# Side-chain replacements in a minibinder against HypA

The target was the hydrogenase maturation factor HypA from Bacteroidota.

Target sequence: MHELSLAMNIVEIVREEADKIGRCAVKRIDLEIGGHSGVVMEALTFAMDEAIKGTPLAEAKINYHWVEAVAACQECCQEFKPTEFDHICPHCNSMQTYLIHGKELKVKSVELEEL

Starting binder sequence: QPPRLSPHHAELLLRYFRRRNGGSNRFVIPLPIELAYNEEGDGWYPARNYSDYRRLMREIEELLEQYEGDLSDEEFDRLVDRLDRIFDRFEREQ

In silico complex, binder last:
């Protein structure tokens, strides 16, 4: 159900912003999803397919742009790929690390076709 | 319901997108709106962050307000140049 609520919000956002331009059909929605966003992609895909039904977006294609997680170490300044459970720097064993990428959850762009 | 651009401004913007996309009636617009999870219990409620998109749209709207009458071809060409600078800068910042 979480992904359905997210999908319904995405559909609302896209409809609202496309309506500002007017006289266009939404042909594609580009999403950016980080690997550490907490989103289950299979569930989001299903939820998006359901959320566009019965709306003007029913024929829109949904493109999912995966963003791989990347962390940085504050001690040695090196970047590394964190695991889901372990953000310890593999180079110096510091726990002073932070994500640079991987929590993305956003609409990126839409493709419109003038009617 | 979000407000729509005036019909005149919407027409100028559509004409611009057609020009920017080689005369095509299909074009991509940036819509950088972030969502965040609600982290309370089983309740999930996305918060929306419109900061980047709102900034982009404000620049566009302020520019279009400077072109309120019928535009000559030369005036439209100048508008295209100015809109190109806005969108090109925005794409670089993404």
């Amino acid at each position: 159900m979480h992904e359905l609520s997210l999908a319904m919000n995405i559909v609302e956002i896209v409809r609202e912003e496309a309506d500002k331009i007017g006289r266009c059909a939404v042909k594609r929605i580009d999403l950016e999803i980080g690997g550490h966003s907490g989103v289950v992609m299979e569930a989001l895909t299903f939820a998006m397919d359901e959320a566009i039904k019965g709306t003007p977006l029913a024929e829109a294609k949904i493109n999912y742009h995966w963003v791989e997680a990347v962390a940085a170490c504050q001690e040695c300044c090196q970047e590394f790929k964190p695991t889901e459970f372990d953000h310890i720097c593999p180079h110096c064993n510091s726990m002073q690390t932070y994500l640079i990428h991987g929590k993305e959850l956003k609409v990126k762009s839409v493709e419109l076709e003038e009617l | 319901q979000p407000p729509r651009l005036s019909p005149h401004h919407a027409e100028l913007l559509l004409r611009y997108f057609r020009r920017r996309n080689g005369g095509s009636n299909r074009f991509v617009i940036p819509l950088p709106i972030e969502l965040a999870y609600n982290e309370e219990g089983d309740g999930w409620y996305p918060a929306r962050n419109y900061s980047d998109y709102r900034r982009l749209m404000r620049e566009i709207e302020e520019l279009l307000e400077q072109y309120e009458g019928d535009l000559s071809d030369e005036e439209f060409d100048r508008l295209v140049d100015r809109l190109d600078r806005i969108f090109d800068r925005f794409e670089r910042e993404q």

All structures and outcomes described here were predicted by computation, and none was measured in an experiment.

## Design 1: phenylalanine 17 to tryptophan, glutamate 34 to leucine

In the starting binder, Phe17 on helix 1 had no consistent target contact, while Glu34 on strand 2 lay against target Lys106. With both replaced, predicted affinity was lower. Trp17 made no lasting contact either, and Leu34 still touched Lys106. Removing a negative charge beside that lysine may have been the cost.

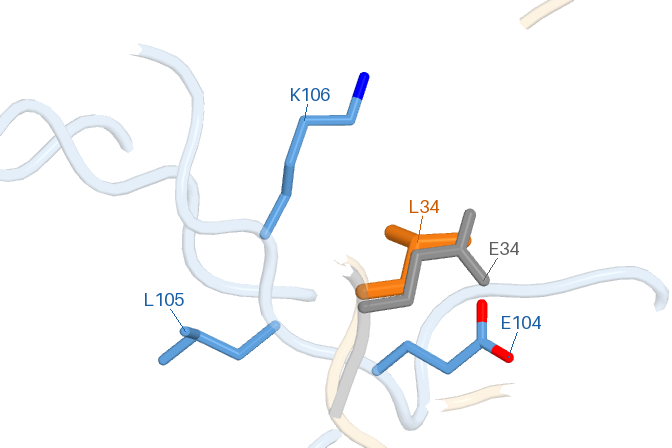
Glutamate 34 to leucine, with the old side chain gray, the new one orange, and target Glu104, Leu105 and Lys106 blue. Here and below, any dashes link polar atoms that lie close in one sampled model; the text goes by what most predictions agree on, which may be fewer bonds.

## Design 2: arginine 48 to methionine, tyrosine 50 to glutamate, tyrosine 53 to glutamate

Binder Arg48, on strand 3, hydrogen-bonded to target Asn9, touched Ile13 and formed salt bridges with Glu12 and Glu16. On binder helix 2, Tyr50 grazed the target and Tyr53 hydrogen-bonded to its Glu17. The modelled interaction got weaker. Met48 and Glu50 held no contacts, and Glu53 paired with target Lys20 but sat near Glu17. This acidic target helix probably disfavored the added negative charge.

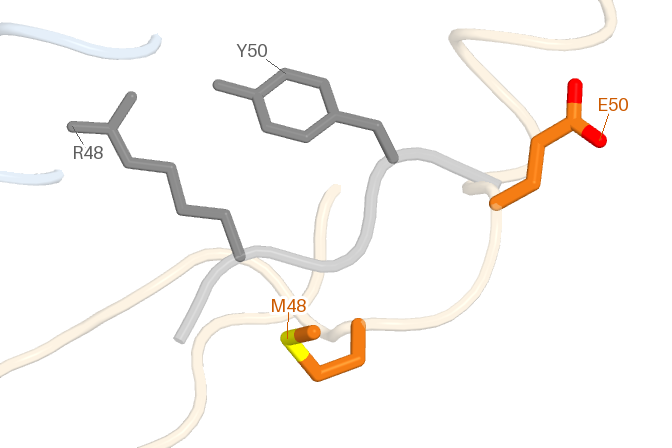
Arginine 48 to methionine and tyrosine 50 to glutamate, with the old binder overlaid on the new pose and no target residue near enough to draw.

## Design 3: arginine 26 to glutamate, tyrosine 50 to phenylalanine

On binder strand 1, Arg26 formed a salt bridge with target Glu111 and rested on Lys27 and Glu113. Binder Tyr50 was peripheral. These replacements were predicted to diminish binding. Phe50 made no stable contact, while Glu26 faced both target glutamates, plausibly turning attraction into repulsion.

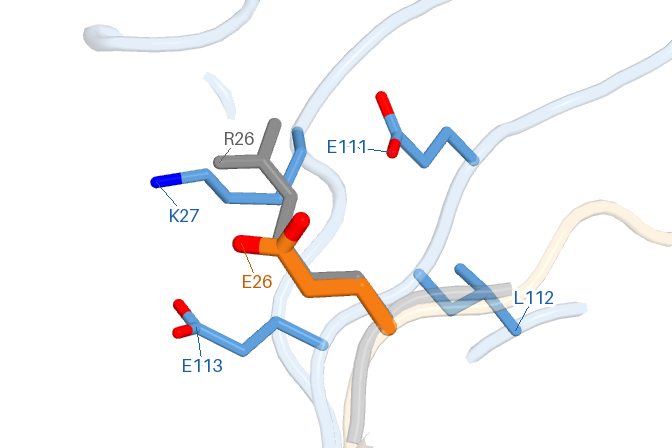
Arginine 26 to glutamate beside target Lys27, Glu111 and Glu113.

## Design 4: glutamate 11 to aspartate, arginine 48 to methionine

Binder Glu11, on helix 1, had no regular partner, whereas Arg48 engaged the acidic target helix. Predicted affinity hardly moved, so the starting binder remained the running best. Met48 gave up the arginine's contacts, and Asp11 gained a salt bridge with target Arg23. Either the changes offset each other or Arg48 mattered less than its contacts suggested.

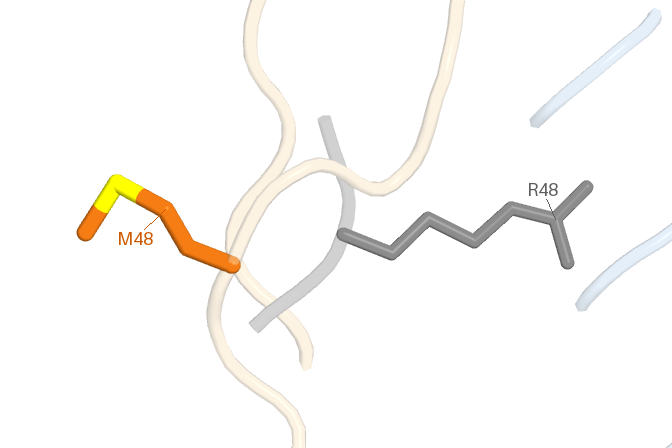
Arginine 48 to methionine, with the old binder overlaid on the new pose and no target residue within drawing range.

## Design 5: glutamate 11 to lysine, tyrosine 53 to isoleucine

Of these binder residues, only Tyr53 had a settled partner, target Glu17. The pair of replacements was predicted to weaken binding. Neither new side chain engaged the target, and binder Arg48 lost its links to target Asn9 and Glu12. Isoleucine, shorter and lacking a hydroxyl, probably could not fill the tyrosine's role.

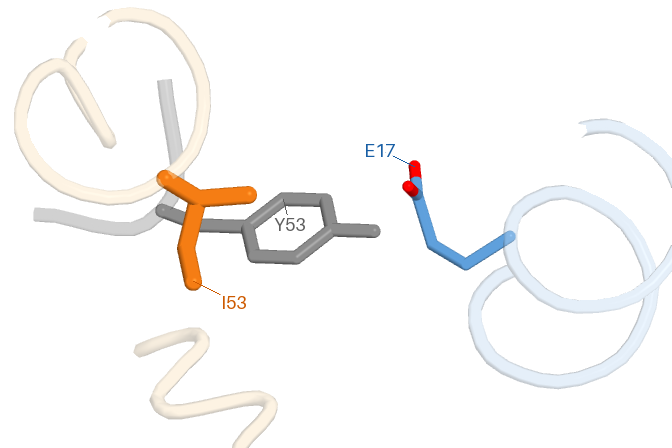
Tyrosine 53 to isoleucine near target Glu17.

## Design 6: arginine 26 to tyrosine, proline 30 to tyrosine, arginine 48 to leucine

Both binder arginines formed salt bridges with target glutamates, and Pro30 on strand 1 skimmed target Lys108 and Ser109. Predicted affinity was much lower. Tyr26 hydrogen-bonded to target Glu113, but Tyr30 stayed marginal and Leu48 disengaged. Losing charge pairing at two sites together may explain the large drop.

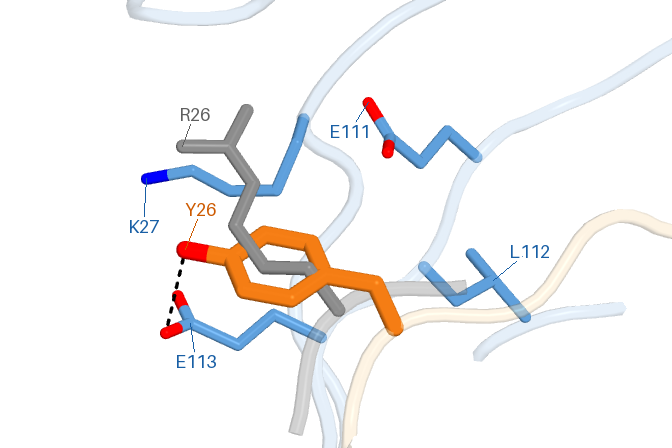
Arginine 26 to tyrosine beside target Lys27, Glu111 and Glu113.

## Design 7: valine 28 to arginine, isoleucine 29 to phenylalanine, glutamate 34 to aspartate

On binder strand 1, Val28 touched target Glu111, and Ile29 touched target Val110 and Leu112. Binder Glu34 lay against target Lys106. The modelled interaction got stronger, and all three replacements entered the running best.

Binder Arg28 hydrogen-bonded to target Ser109, despite sitting near the target's own Arg28. Phe29 kept the backbone hydrogen bond to target Val110 and reached Ile21, while Asp34 stayed on Lys106. The new hydrogen bond and the ring's longer hydrophobic reach may both have helped, but no replacement was tested alone.

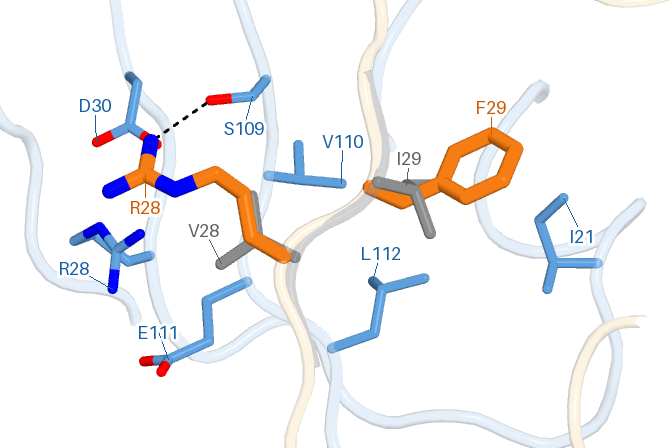
Valine 28 to arginine and isoleucine 29 to phenylalanine among target Ile21, Arg28, Ser109 and Val110.

## Design 8: arginine 28 to lysine, isoleucine 33 to tryptophan

The binder's new Arg28 bonded to target Ser109. Ile33, on strand 2, rested on target Ile13 and paired with the backbone of Val107. Replacing both was predicted to weaken binding sharply. Lys28 touched Ser109 without the hydrogen bond, and Trp33 kept its predecessor's contacts while reaching target Glu17. The lost bond or the bulky indole could have been responsible.

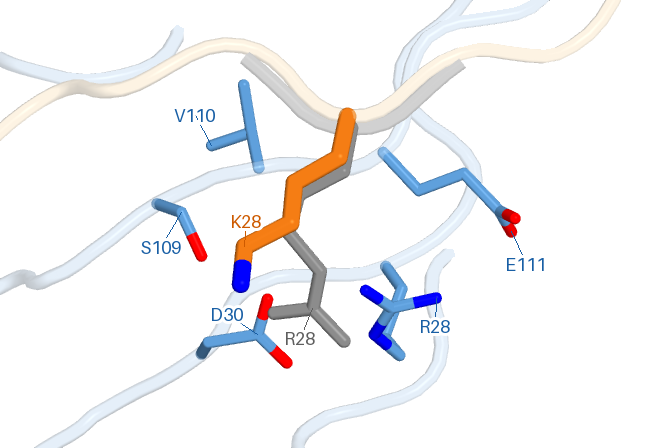
Arginine 28 to lysine near target Arg28, Asp30 and Ser109.

## Design 9: leucine 14 to phenylalanine, tyrosine 37 to tryptophan

In the running best, Leu14 on helix 1 touched target Glu114, and Tyr37 on strand 2 touched target His2, Leu6 and Leu105. Predicted affinity was higher, and both replacements were carried forward.

Trp37 kept the same partners, while Phe14 added target Ile21 and Arg23. Nearby, binder Leu5 gained a backbone hydrogen bond with target Lys20, and binder Glu11 a salt bridge with target Arg23. The larger rings probably filled these sites more fully, though their contributions could not be separated.

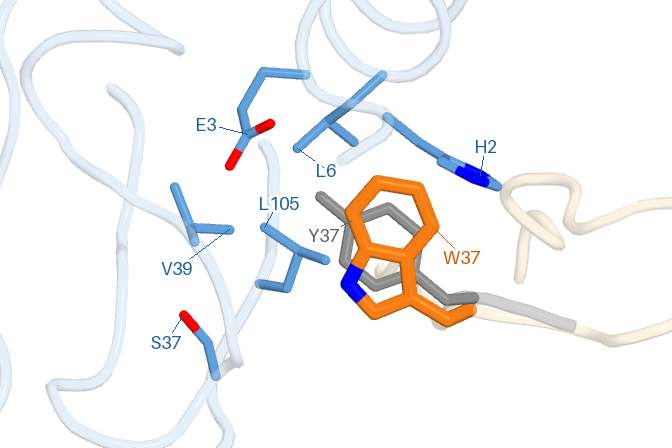
Tyrosine 37 to tryptophan beside target His2, Leu6 and Leu105.

## Design 10: arginine 18 to leucine, phenylalanine 29 to tyrosine, aspartate 34 to glutamine

Binder Arg18, on helix 1, and Asp34 formed salt bridges with target Glu114 and Lys106, respectively. Phe29 lay on target Ile21 and Leu112. The modelled interaction became far weaker. Leu18 only brushed Glu114, and Gln34 touched Lys106 without a charge to pair with it. Since Tyr29 kept the ring's contacts, the lost salt bridges seemed the likelier cause, although a hydroxyl among hydrophobic residues can also be costly.

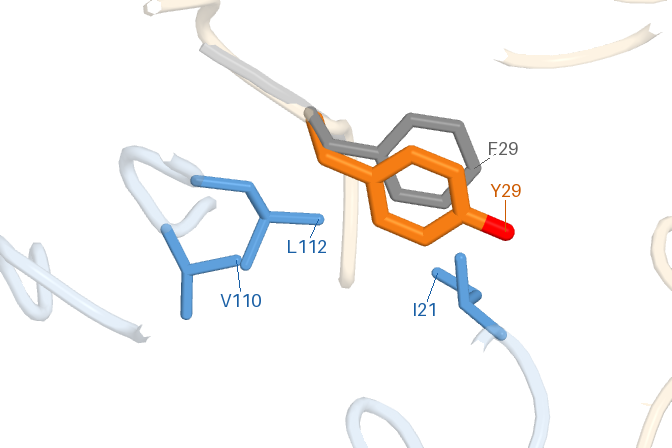
Phenylalanine 29 to tyrosine against target Ile21, Val110 and Leu112.

## Design 11: proline 2 to serine, leucine 31 to tyrosine

Pro2, in the binder's opening loop, grazed target Lys20. Leu31, between strands 1 and 2, nestled among target Val14, Glu17, Val107 and Ser109. Predicted affinity fell. Ser2 remained peripheral, and Tyr31 added contact with target Val110 and a hydrogen bond to the Ala18 backbone. Those gains did not explain the result, but the ring may have fitted the site less comfortably.

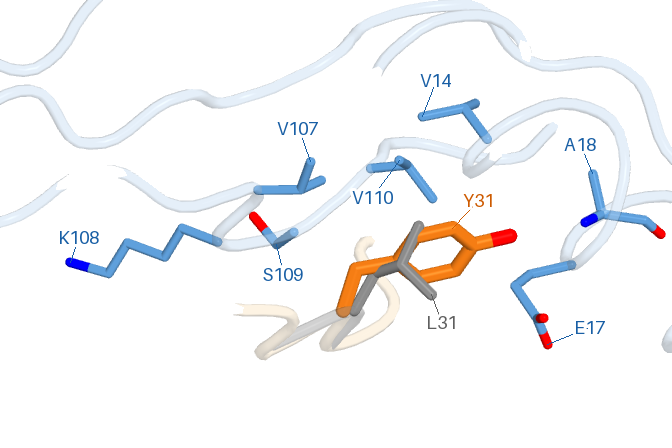
Leucine 31 to tyrosine among target Val14, Ala18, Val107 and Val110.

## Design 12: alanine 10 to glycine, leucine 35 to aspartate

Binder Ala10, on helix 1, scarcely reached target Ile21, while Leu35 on strand 2 sat against target Leu6, Ile10 and Leu105. The replacements were predicted to diminish binding. Asp35 retained only the backbone hydrogen bond to Leu105. A carboxylate probably suited this hydrophobic patch poorly, and glycine may also have loosened the helix.

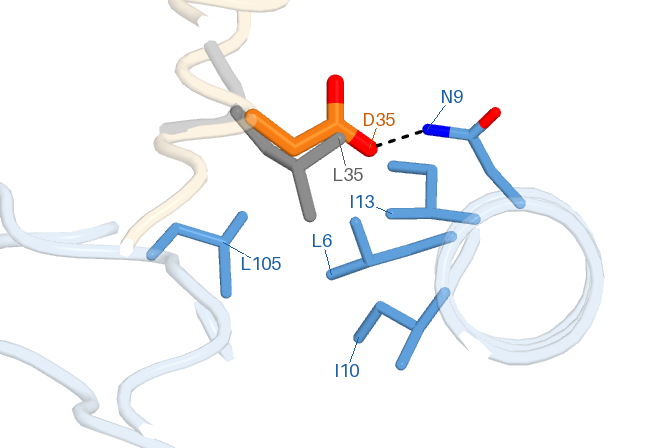
Leucine 35 to aspartate near target Leu6, Ile10 and Leu105.

## Design 13: proline 2 to leucine, leucine 31 to phenylalanine, glutamine 94 to leucine

At the binder's ends, Pro2 and Gln94 brushed target Lys20 and Lys106, while Leu31 sat by target Val14 and Val107. Predicted affinity dropped steeply. Neither new leucine gained a firm contact, and Phe31 added target Val110. Salt bridges to target Asp19 and Arg23 disappeared. As with tyrosine, a ring at position 31 may have disturbed the wider fit.

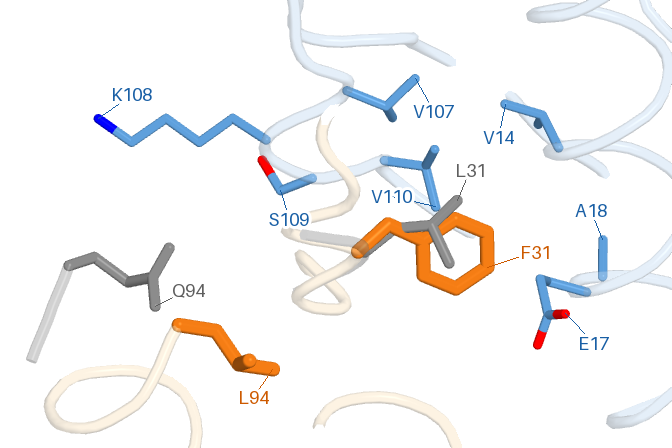
Leucine 31 to phenylalanine and glutamine 94 to leucine, with target Val14, Val107 and Val110.

## Design 14: proline 7 to tyrosine, leucine 35 to valine

Binder Pro7, on helix 1, lightly touched target Arg23, and Leu35 covered target Leu6, Ile10 and Leu105. The modelled interaction was essentially unchanged, and neither replacement was kept. Tyr7 engaged Arg23, while Val35 touched target Leu6, Ile10 and Ile13. Unlike aspartate, valine preserved hydrophobic contact, which probably made it tolerable.

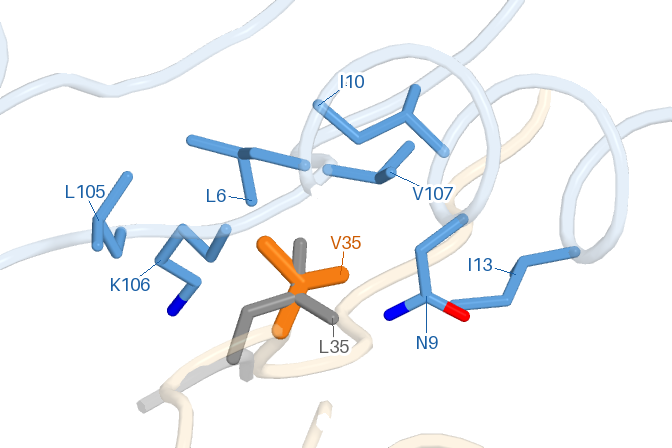
Leucine 35 to valine beside target Leu6, Ile10, Ile13 and Leu105.

## Design 15: arginine 4 to tyrosine, phenylalanine 27 to leucine, arginine 48 to glutamate

Binder Arg4, in the opening loop, and Arg48 formed salt bridges with target Asp19 and Glu12, respectively. Phe27 on strand 1 lay against target Leu112. Together the replacements were predicted to weaken binding greatly. Tyr4 stayed on Asp19 without the salt bridge, Leu27 still touched Leu112, and Glu48 disengaged. Lost charge pairing, an acid facing the acidic helix and a smaller side chain at 27 could all have contributed.

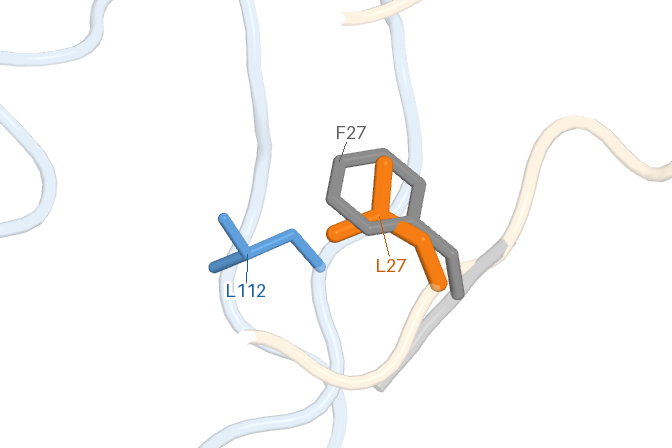
Phenylalanine 27 to leucine against target Leu112.

## Design 16: proline 2 to aspartate, glutamate 11 to lysine

Binder Pro2 skimmed target Lys20, and Glu11 paired with target Arg23 while lying near Glu114. Predicted affinity stayed about level, leaving the running best in place. Asp2 remained marginal and Lys11 found no partner. Losing an attraction and a repulsion together may have roughly cancelled out.

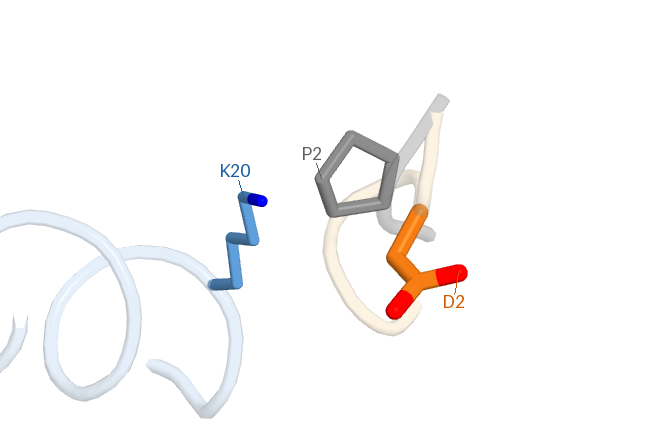
Proline 2 to aspartate near target Lys20.

## Design 17: proline 3 to glycine, arginine 26 to lysine

Pro3, in the binder's opening loop, grazed target Lys20, and Arg26 formed its salt bridge with target Glu111. Predicted binding changed little, and neither replacement was adopted. Gly3 stayed peripheral, while Lys26 touched target Glu111 and Glu113 without a salt bridge. Set beside the glutamate and tyrosine designs, this suggested that positive charge mattered more here than one particular pairing.

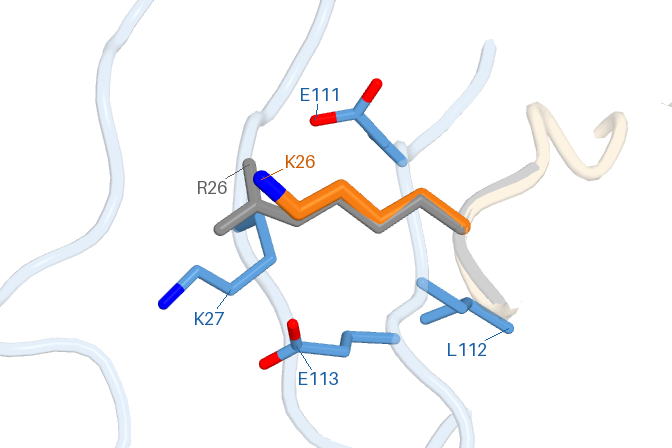
Arginine 26 to lysine beside target Lys27, Glu111 and Glu113.

## Design 18: glutamate 11 to arginine, phenylalanine 27 to valine

Binder Glu11 paired with target Arg23, and Phe27 covered target Leu112. The modelled interaction got much weaker. Arg11 placed a positive charge near Arg23, while Val27 kept both backbone and side-chain contact with Leu112. Repulsion may have contributed, but lysine at 11 had been tolerated, so suspicion also fell on the missing ring at 27.

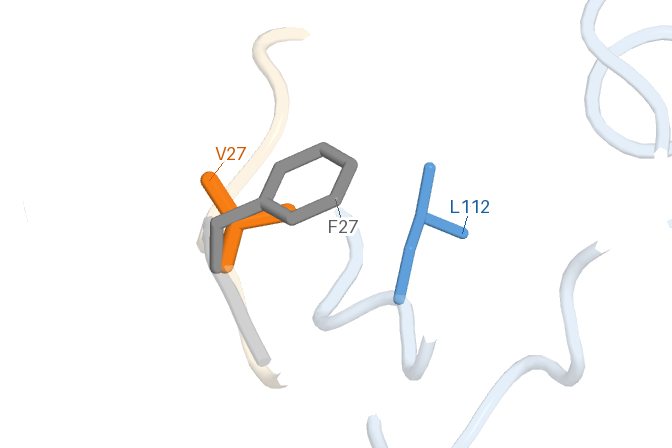
Phenylalanine 27 to valine against target Leu112.

## Design 19: asparagine 25 to aspartate, leucine 31 to arginine

Binder Asn25, in the loop before strand 1, hydrogen-bonded to the backbone of target Glu114, and Leu31 lay by target Val14 and Val107. Predicted affinity was far lower. The binder could not be placed reliably, so no new contacts could be read. One possible cause was the long, charged arginine in a largely hydrophobic site.

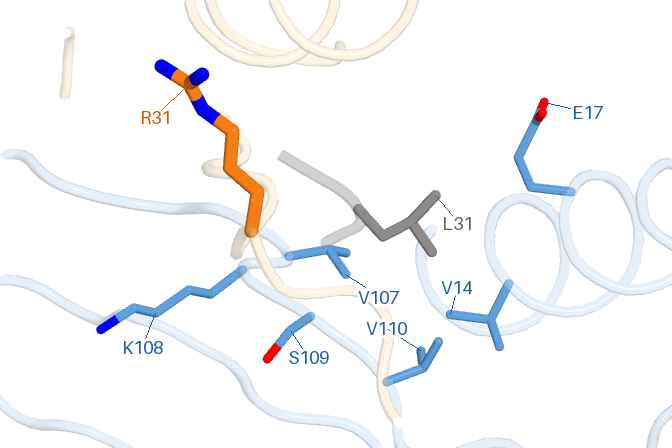
Leucine 31 to arginine, overlaid on the earlier design's pose, with target Val14, Glu17 and Val107.

## The overall best design

Design 9 was the overall best, with much higher predicted affinity than the starting binder. It carried Arg28, Phe29 and Asp34 from design 7, together with Phe14 and Trp37.

Final binder sequence: QPPRLSPHHAELLFRYFRRRNGGSNRFRFPLPIDLAWNEEGDGWYPARNYSDYRRLMREIEELLEQYEGDLSDEEFDRLVDRLDRIFDRFEREQ

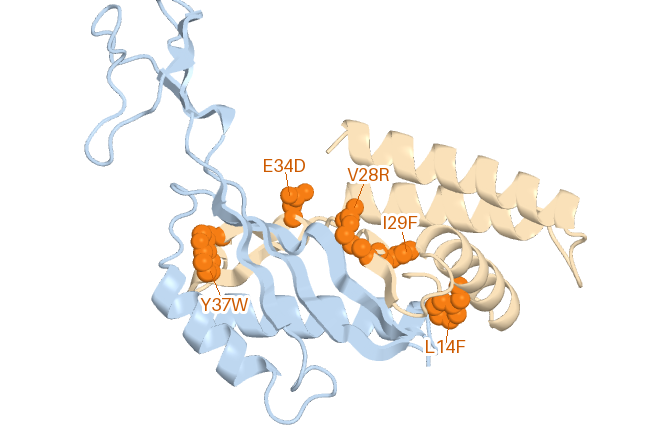
The whole final complex, with the target pale blue, the binder pale orange and the side chains that differ from the start as orange spheres.

## What HypA wants from a binder

The predictions favored a binder that paired with the target's strand from Leu105 to Glu114, through backbone hydrogen bonds at binder positions 25, 27, 29, 31, 33 and 35. Hydrophobic side chains of particular sizes accompanied this pairing: phenylalanine at 27 and 29, leucine at 31, isoleucine at 33, and leucine or valine at 35. On the flanks, binder Phe14 by target Ile21 and binder Trp37 by target Leu6 were favored together.

Around that core, the models favored positive binder residues at 18 and 26, facing target Glu114 and Glu111, an acid at 34 facing target Lys106, and arginine at 28 to bond with target Ser109. Binder Tyr53 and Arg4 also seemed worth keeping, while the case for Arg48 was mixed.

Designs fared worse in the predictions when they put a ring or charge at 31, tryptophan at 33, a smaller residue at 27 or an acid at 26 or 35, or when they removed salt bridges at separate sites together. Because every design combined replacements, each of these single-position preferences remains an inference.